# Reading a nanobody interface on a moss TPR domain

The binder covers a mostly helical surface of a MalT-like TPR region domain-containing protein from Bryopsida. Leucines and valines lie there alongside polar and charged side chains, with a loop at one edge.

Target sequence: MASLQASIEWCKEGNKDHELLLLLVKKQQAISLYDNNEVNSAKAKFEELLELERKEYGGSSVIIAETLKYLGDVHVALKDKTQAAKHYSRALHILRKQLGPIDKTVKQFEQYIKQLNL

Starting nanobody (VHH): QVQLVESGGGLVQPGGSLRLSCAASGFTVSDATFAWFRQAPGKEREGVSWLLRYLGLTTYVDSVKDRFTISRHNANNTVYLQMNMLKPEDTAIYYCAALRFPKHGRVPLPELYWGQGTQVTVSS

A model of the two together, with the target as the first chain:
């Protein structure tokens, strides 16, 4: 089985696909920190990741919305309702714009946010 | 043993359709990010479509958007690429790839798996 570093090296530098693979790996690393209750470390990782994703894909990519959803979750865990709501609202705005307001994924995400009672 | 097996390639006329399958074994498809890559003769391998873990969000390169659809079917542990309105420039070997993070003891480690590829030829 290939290691993470070997798999990243297999993708060519500067290719958009290489950048997306790298960003997805970084996202999972942040998720793993969050799942292990290292919430502040996860926050820092997701914030770094968000900036990289904005640089690569612009501020309205669906890829960004996924990271913003996780940042919302991080802030829920930190009991910071204002920042959680901000991140979720930003993610929802992107999904509505890219997928349309009646899209099933958009509706599922709206329901997710509503159930959090922020 | 983790394995990805592609199928569904073949020869098709321009404007035709094919559905590629990527059957996974050794893990559950909902636990991974999937991608389809392709490599045309004399060209570098390029990503075509991605299926992300959260909510099954999908993304595509512009050249295939609205013609190709990536999907996941959990009951048969398979990822598909539906290819419609095929053009000669879609001719390539298509590879399924999966990014997983299996745990080895306490630490999940990233692993990237590739299928062997399936040939798609779009020609008159």
């Amino acid at each position: 089985m290939a290691s993470l570093q070997a798999s990243i090296e297999w993708c060519k530098e500067g290719n958009k696909d290489h950048e997306l693979l790298l960003l997805l790996v970084k996202k999972q690393q942040a998720i793993s920190l969050y799942d292990n209750n290292e919430v502040n470390s996860a926050k820092a990782k997701f914030e770094e990741l968000l900036e990289l994703e904005r640089k690569e894909y612009g501020g309205s990519s669906v890829i960004i919305a996924e990271t913003l959803k996780y940042l919302g979750d991080v802030h829920v865990a930190l009991k910071d309702k204002t920042q959680a709501a901000k991140h979720y609202s930003r993610a929802l705005h992107i999904l509505r714009k890219q997928l349309g307001p009646i899209d099933k994924t958009v509706k599922q995400f709206e329901q997710y946010i509503k159930q959090l009672n922020l | 043993q983790v394995q990805l097996v592609e199928s569904g390639g073949g020869l098709v006329q321009p404007g035709g359709s094919l559905r590629l399958s990527c059957a996974a074994s050794g893990f559950t498809v909902s636990d991974a990010t999937f991608a389809w890559f392709r490599q045309a003769p004399g060209k570098e391998r390029e990503g075509v479509s991605w299926l992300l873990r959260y909510l099954g969000l999908t993304t595509y390169v512009d050249s295939v958007k609205d013609r190709f659809t990536i999907s996941r079917h959990n009951a048969n542990n398979t990822v598909y690429l539906q290819m419609n309105m095929l053009k000669p420039e879609d001719t390539a070997i298509y590879y399924c790839a999966a990014l997983r993070f299996p745990k080895h003891g306490r630490v999940p480690l990233p692993e990237l798996y590739w299928g062997q590829g399936t040939q798609v030829t779009v020609s008159s």

Numbering runs sequentially along each chain and follows no antibody scheme. Structures and outcomes alike are computed, so every verdict rests on a predicted interface and none on an assay. Each mutant is made from, and compared with, the best design so far, called the incumbent.

## 1. Trp50 to Tyr

Changing Trp50 to Tyr in CDR2 is predicted to be damaging. The tryptophan lies across target Leu20, Leu21 and Leu24. Tyrosine keeps Leu20 and adds a hydrogen bond to target Asp17, while binder Glu44 loses its packing against target Lys12. In this pose, the new bond apparently does not repay the lost hydrophobic cover.

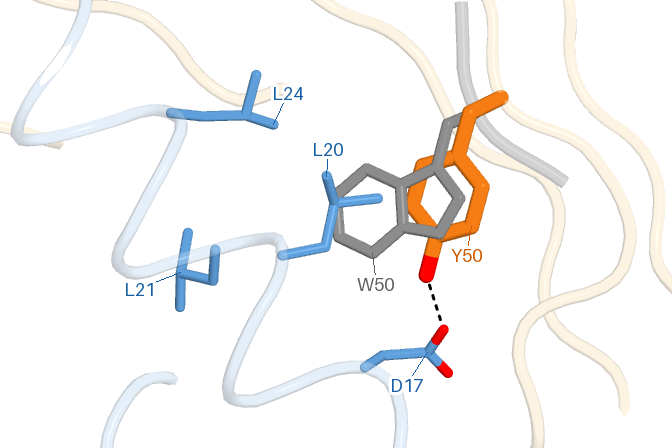
Trp50 to Tyr, with the old side chain gray, the new one orange, and target Asp17, Leu20, Leu21 and Leu24 blue. Throughout, dashed lines are the polar contacts of just the one model drawn; the text follows the consensus of the predictions, so the two can differ.

## 2. Pro108 to Gly

The modelled interface deteriorates sharply when CDR3 Pro108 changes to Gly. The proline only grazes target Ser32, yet the mutant cannot be placed reliably. Glycine removes the side chain and frees the backbone, so the loop may lose a useful shape.

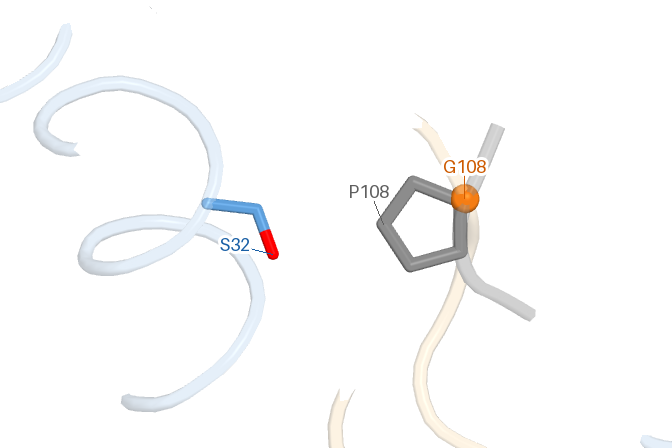
Pro108 to Gly beside target Ser32.

## 3. Leu55 to Thr

Leu55 to Thr, in CDR2, is predicted to be damaging. Leucine makes only a glancing contact with target Thr105, and with threonine the binder's position becomes uncertain. So small a contact explains little, though a shorter, more polar side chain may suit the site less well.

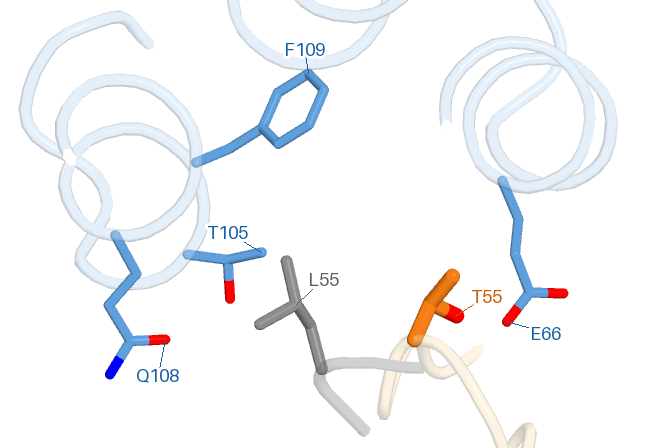
Leu55 to Thr, overlaid on the incumbent's pose, with target Glu66, Thr105, Gln108 and Phe109.

## 4. Pro110 to Leu

With CDR3 Pro110 changed to Leu, the modelled interface deteriorates badly. Proline rests against target Leu4, whereas the mutant has no dependable docking arrangement. Both residues are nonpolar, which suggests that proline's compact ring or fixed backbone is what counts.

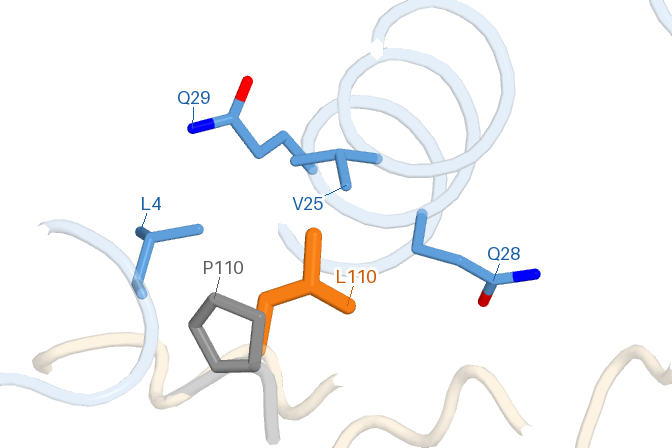
Pro110 to Leu near target Leu4, Val25, Gln28 and Gln29.

## 5. Phe101 to Ser

Phe101 to Ser, in CDR3, is predicted to be advantageous. Phenylalanine leans on target Val25 and Gln28. Serine gives up Val25, stays against Gln28, and hydrogen-bonds to both Gln28 and Ser32. A small hydroxyl seems to match this polar stretch of helix better than an aromatic ring does.

The whole pose also shifts, which may contribute. Binder Phe37 moves from target Asp17 to Leu21, binder Glu44 trades packing against target Lys12 for a hydrogen bond to Asn15, and binder Leu52 reaches target Val62. Binder Gly47 loses its backbone hydrogen bond to target Asp17. This mutant becomes the incumbent.

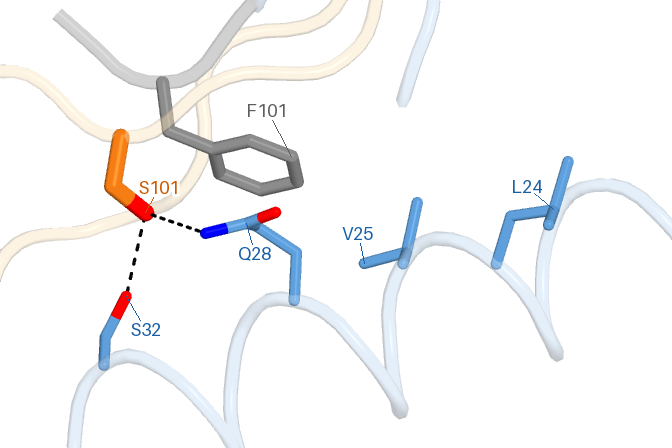
Phe101 to Ser with target Leu24, Val25, Gln28 and Ser32.

## 6. Leu57 to Arg

Changing CDR2 Leu57 to Arg is predicted to be severely damaging. In the incumbent, leucine sits against target Leu95 and Thr105; the mutant finds no convincing placement. A long, charged side chain is probably hard to accommodate on this largely nonpolar patch.

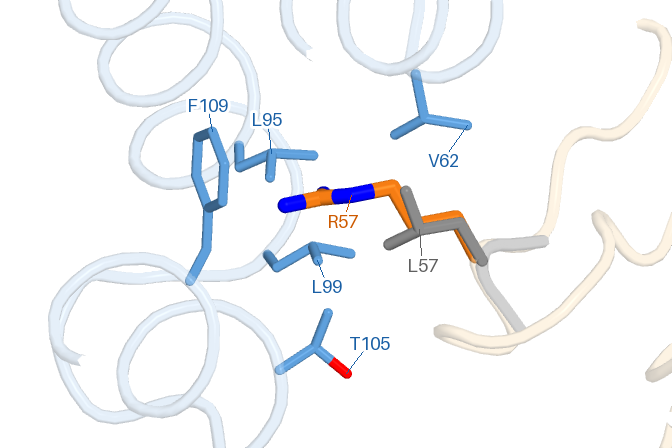
Leu57 to Arg, overlaid on the incumbent's pose, with target Val62, Leu95, Leu99, Thr105 and Phe109.

## 7. Pro108 to Ile

Pro108 to Ile is predicted to be tolerated, with essentially no difference. The contact at this CDR3 position moves from target Ser32 to Leu33, and binder Ser101 loses its packing against target Gln28. Proline is therefore not indispensable. Isoleucine may supply the bulk or backbone restraint that glycine lacks. The incumbent keeps Pro108.

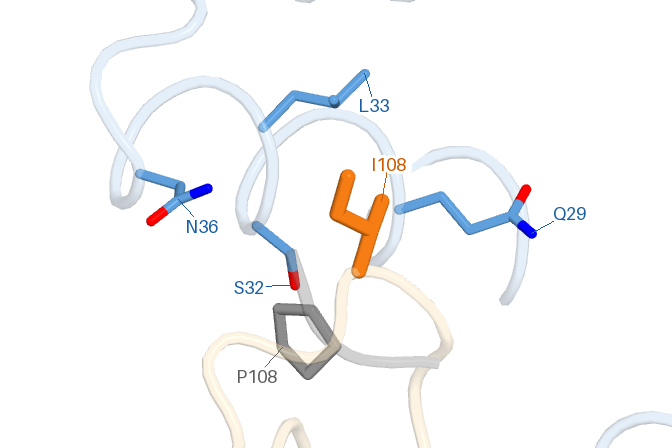
Pro108 to Ile near target Gln29, Ser32, Leu33 and Asn36.

## 8. Leu52 to Phe

A steep deterioration of the modelled interface follows the change of CDR2 Leu52 to Phe. Leucine nestles among target Val62, Ile63 and Glu66, while phenylalanine leaves the pose unresolved. Hydrophobic character is retained, so the larger, rigid ring is the likely difficulty.

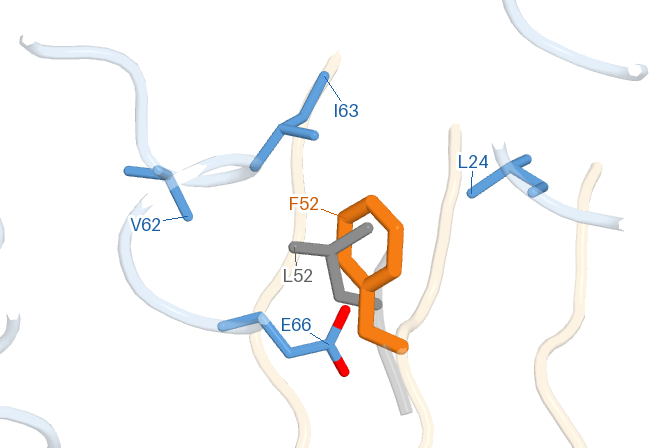
Leu52 to Phe with target Leu24, Val62, Ile63 and Glu66.

## 9. Leu55 to Asn

Leu55 to Asn is predicted to be very damaging. Since the pose shifted, this CDR2 leucine lies against target Thr105 and Gln108. With asparagine, no reliable complex emerges. The two side chains are similar in size, which points to a cost of replacing a nonpolar tip with an amide.

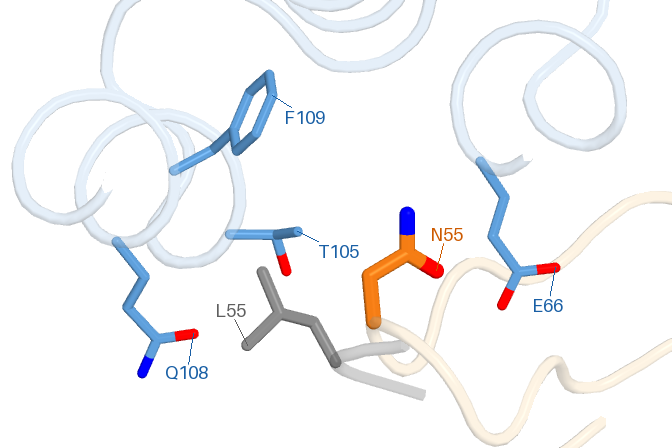
Leu55 to Asn, overlaid on the incumbent's pose, with target Glu66, Thr105, Gln108 and Phe109.

## 10. Leu55 to Gln

The modelled interface deteriorates with Leu55 to Gln, though less than with asparagine. Glutamine keeps the contacts with target Thr105 and Gln108, and binder Pro108 gains one with target Asn36, so the contacts alone do not explain the loss. Threonine, asparagine and glutamine all fall short of leucine, suggesting a preference for nonpolar surface here.

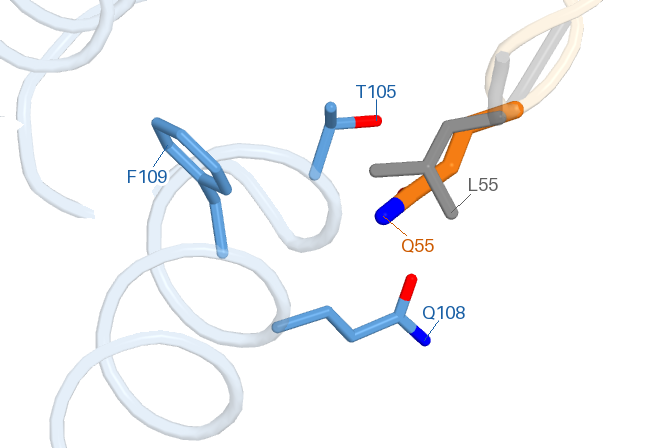
Leu55 to Gln beside target Thr105, Gln108 and Phe109.

## 11. Leu99 to Arg

In CDR3, Leu99 to Arg is predicted to be highly damaging. Leucine covers target Leu24, Val25 and Gln28, but the arginine mutant cannot be positioned with confidence. Burying a large charged group against leucine and valine is probably costly.

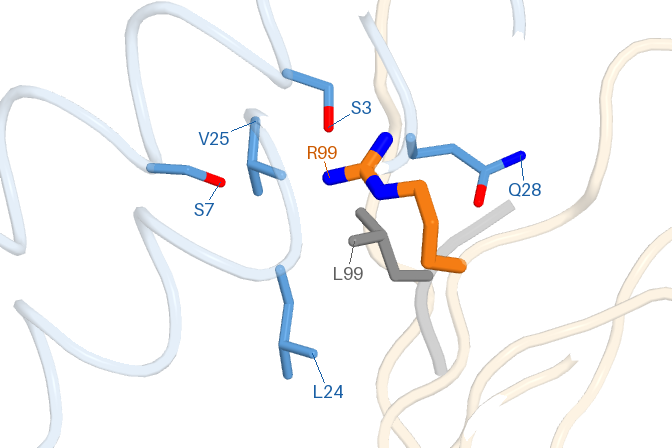
Leu99 to Arg with target Ser3, Ser7, Leu24, Val25 and Gln28.

## 12. Arg106 to Thr

The modelled interface improves when CDR3 Arg106 changes to Thr. Either residue merely brushes target Asn36. Elsewhere, binder Leu109 gains contact with target Met1, while binder Phe37, Glu44 and Pro108 lose their interactions with target Leu21, Asn15 and Ser32, respectively. These contacts offer no clear explanation; an indirect effect on the loop is possible. Thr106 joins Ser101 in the new incumbent.

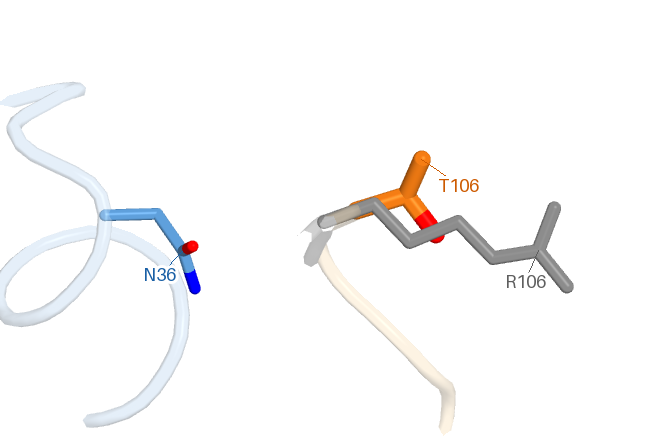
Arg106 to Thr beside target Asn36.

## 13. Leu99 to Glu

Leu99 to Glu is predicted to do heavy damage. Leucine's fit against target Leu24, Val25 and Gln28 gives way to an uncertain pose. Since both charges fare badly at this CDR3 position, the likely need is for an uncharged, hydrophobic side chain.

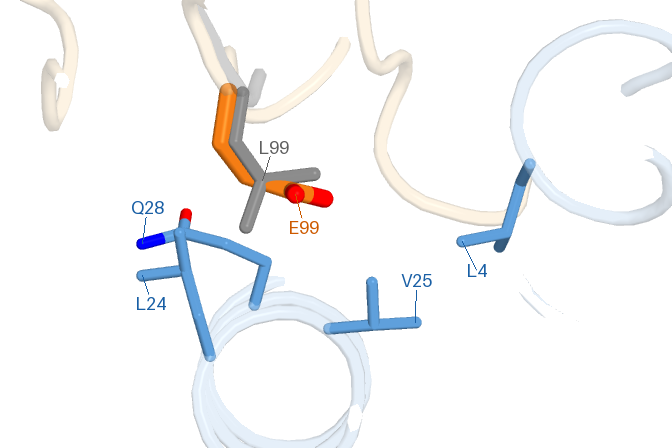
Leu99 to Glu with target Leu4, Leu24, Val25 and Gln28.

## 14. Leu52 to Phe

Made in the incumbent carrying Thr106, Leu52 to Phe is again predicted to be strongly damaging. The leucine still meets target Val62, Ile63 and Glu66, and the mutant again lacks a trustworthy placement. The repeat supports the idea of a site with little room for a ring.

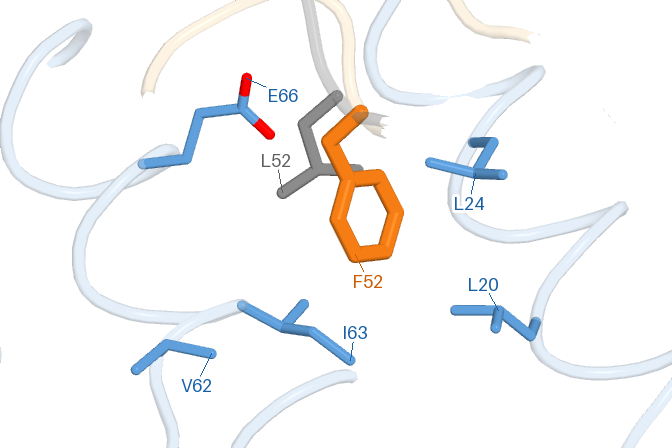
Leu52 to Phe with target Leu20, Leu24, Val62, Ile63 and Glu66.

## 15. Tyr54 to Leu

Changing CDR2 Tyr54 to Leu makes the modelled interface deteriorate greatly. Both residues form a backbone hydrogen bond to target Glu66 and lie against Glu66 and Lys69, but leucine touches target Tyr70 in place of Phe109. Binder Leu52, Leu55 and Leu109 also lose contact with target Val62, Gln108 and Met1, respectively. The aromatic ring's reach to Phe109 may help seat the whole loop.

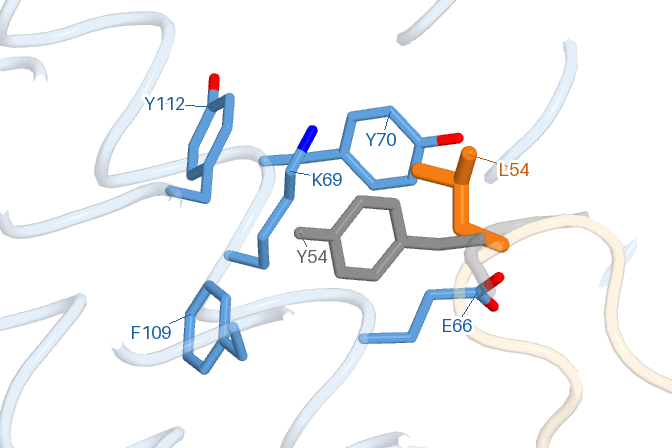
Tyr54 to Leu with target Glu66, Lys69, Tyr70, Phe109 and Tyr112.

## 16. Trp50 to Tyr

In the current incumbent, Trp50 to Tyr is predicted to be advantageous. This time the CDR2 tyrosine keeps both target Leu20 and Leu24, surrendering Leu21, which binder Phe37 takes up. In the framework, binder Glu46 comes against target Asp17, and binder Gly47 forms a backbone-to-backbone hydrogen bond with that same residue. Binder Val107 loses contact with target Asn36.

The smaller ring may let the framework settle against the target's loop. The same change is damaging in mutant 1, so its value appears to depend on Ser101, Thr106 or both. Tyr50 is carried forward.

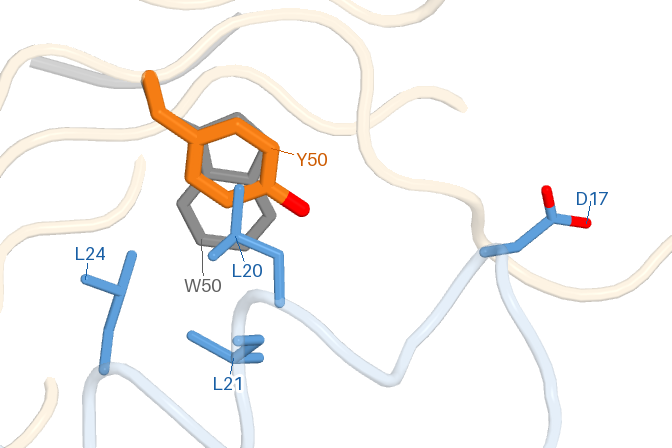
Trp50 to Tyr with target Asp17, Leu20, Leu21 and Leu24.

## 17. Tyr50 to Leu

Tyr50 to Leu is predicted to be deeply damaging. Leucine keeps target Leu24 but exchanges Leu20 for Ile63. The framework rearranges: binder Phe37 meets target Asp17, Glu46 leaves it, and Gly47 swaps its backbone-to-backbone bond for a different hydrogen bond to that residue. Binder Glu44 gains a hydrogen bond to the backbone of target Lys16, and binder Pro108 loses target Asp35. Tryptophan and tyrosine both reach target Leu20, so an aromatic ring may be needed to span this patch.

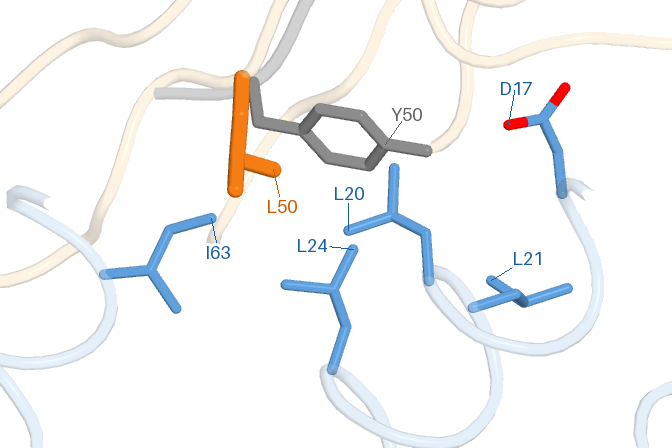
Tyr50 to Leu with target Asp17, Leu20, Leu21, Leu24 and Ile63.

## The resulting design

The best design overall is mutant 16, which combines Phe101 to Ser, Arg106 to Thr and Trp50 to Tyr. Its interface is confidently modelled and predicted to be far better than the starting one.

Final sequence: QVQLVESGGGLVQPGGSLRLSCAASGFTVSDATFAWFRQAPGKEREGVSYLLRYLGLTTYVDSVKDRFTISRHNANNTVYLQMNMLKPEDTAIYYCAALRSPKHGTVPLPELYWGQGTQVTVSS

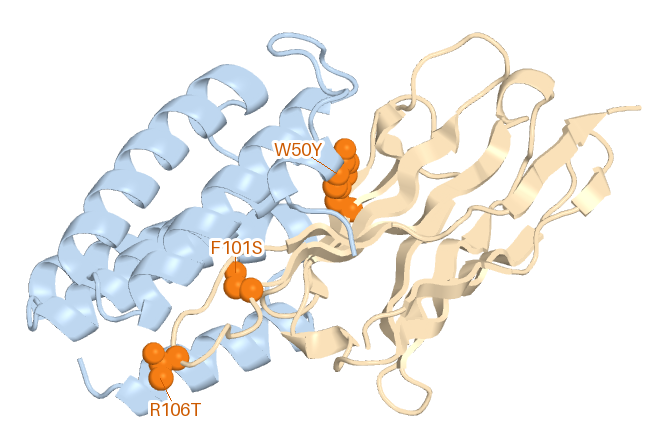
The final complex, with the target pale blue, the binder pale orange, and side chains that differ from the start as orange spheres.

## What this target wants from a binder

The predictions favor a hydrophobic centre. Binder Tyr50 covers target Leu20 and Leu24, binder Leu52 fits among target Leu24, Val62, Ile63 and Glu66, and binder Leu99 covers target Leu24, Val25 and Gln28. Position 50 appears to need an aromatic ring, with the choice depending on the rest of the binder. Framework Phe37 and Trp114 add cover over target Trp10 and Leu21.

Along CDR2, they favor aromatic Tyr54 against target Glu66, Lys69 and Phe109, nonpolar Leu55 by target Thr105, Gln108 and Phe109, and Leu57 by target Val62 and Leu95. In CDR3, they favor a small hydrogen-bonding Ser101 facing target Gln28 and Ser32, compact Pro110 by target Leu4, proline or isoleucine at 108, and, for unclear reasons, threonine over arginine at 106.

The changes to avoid, on these predictions, are charge at binder position 99, arginine at 57, phenylalanine at 52, polar residues at 55, glycine at 108, and leucine at 50, 54 or 110.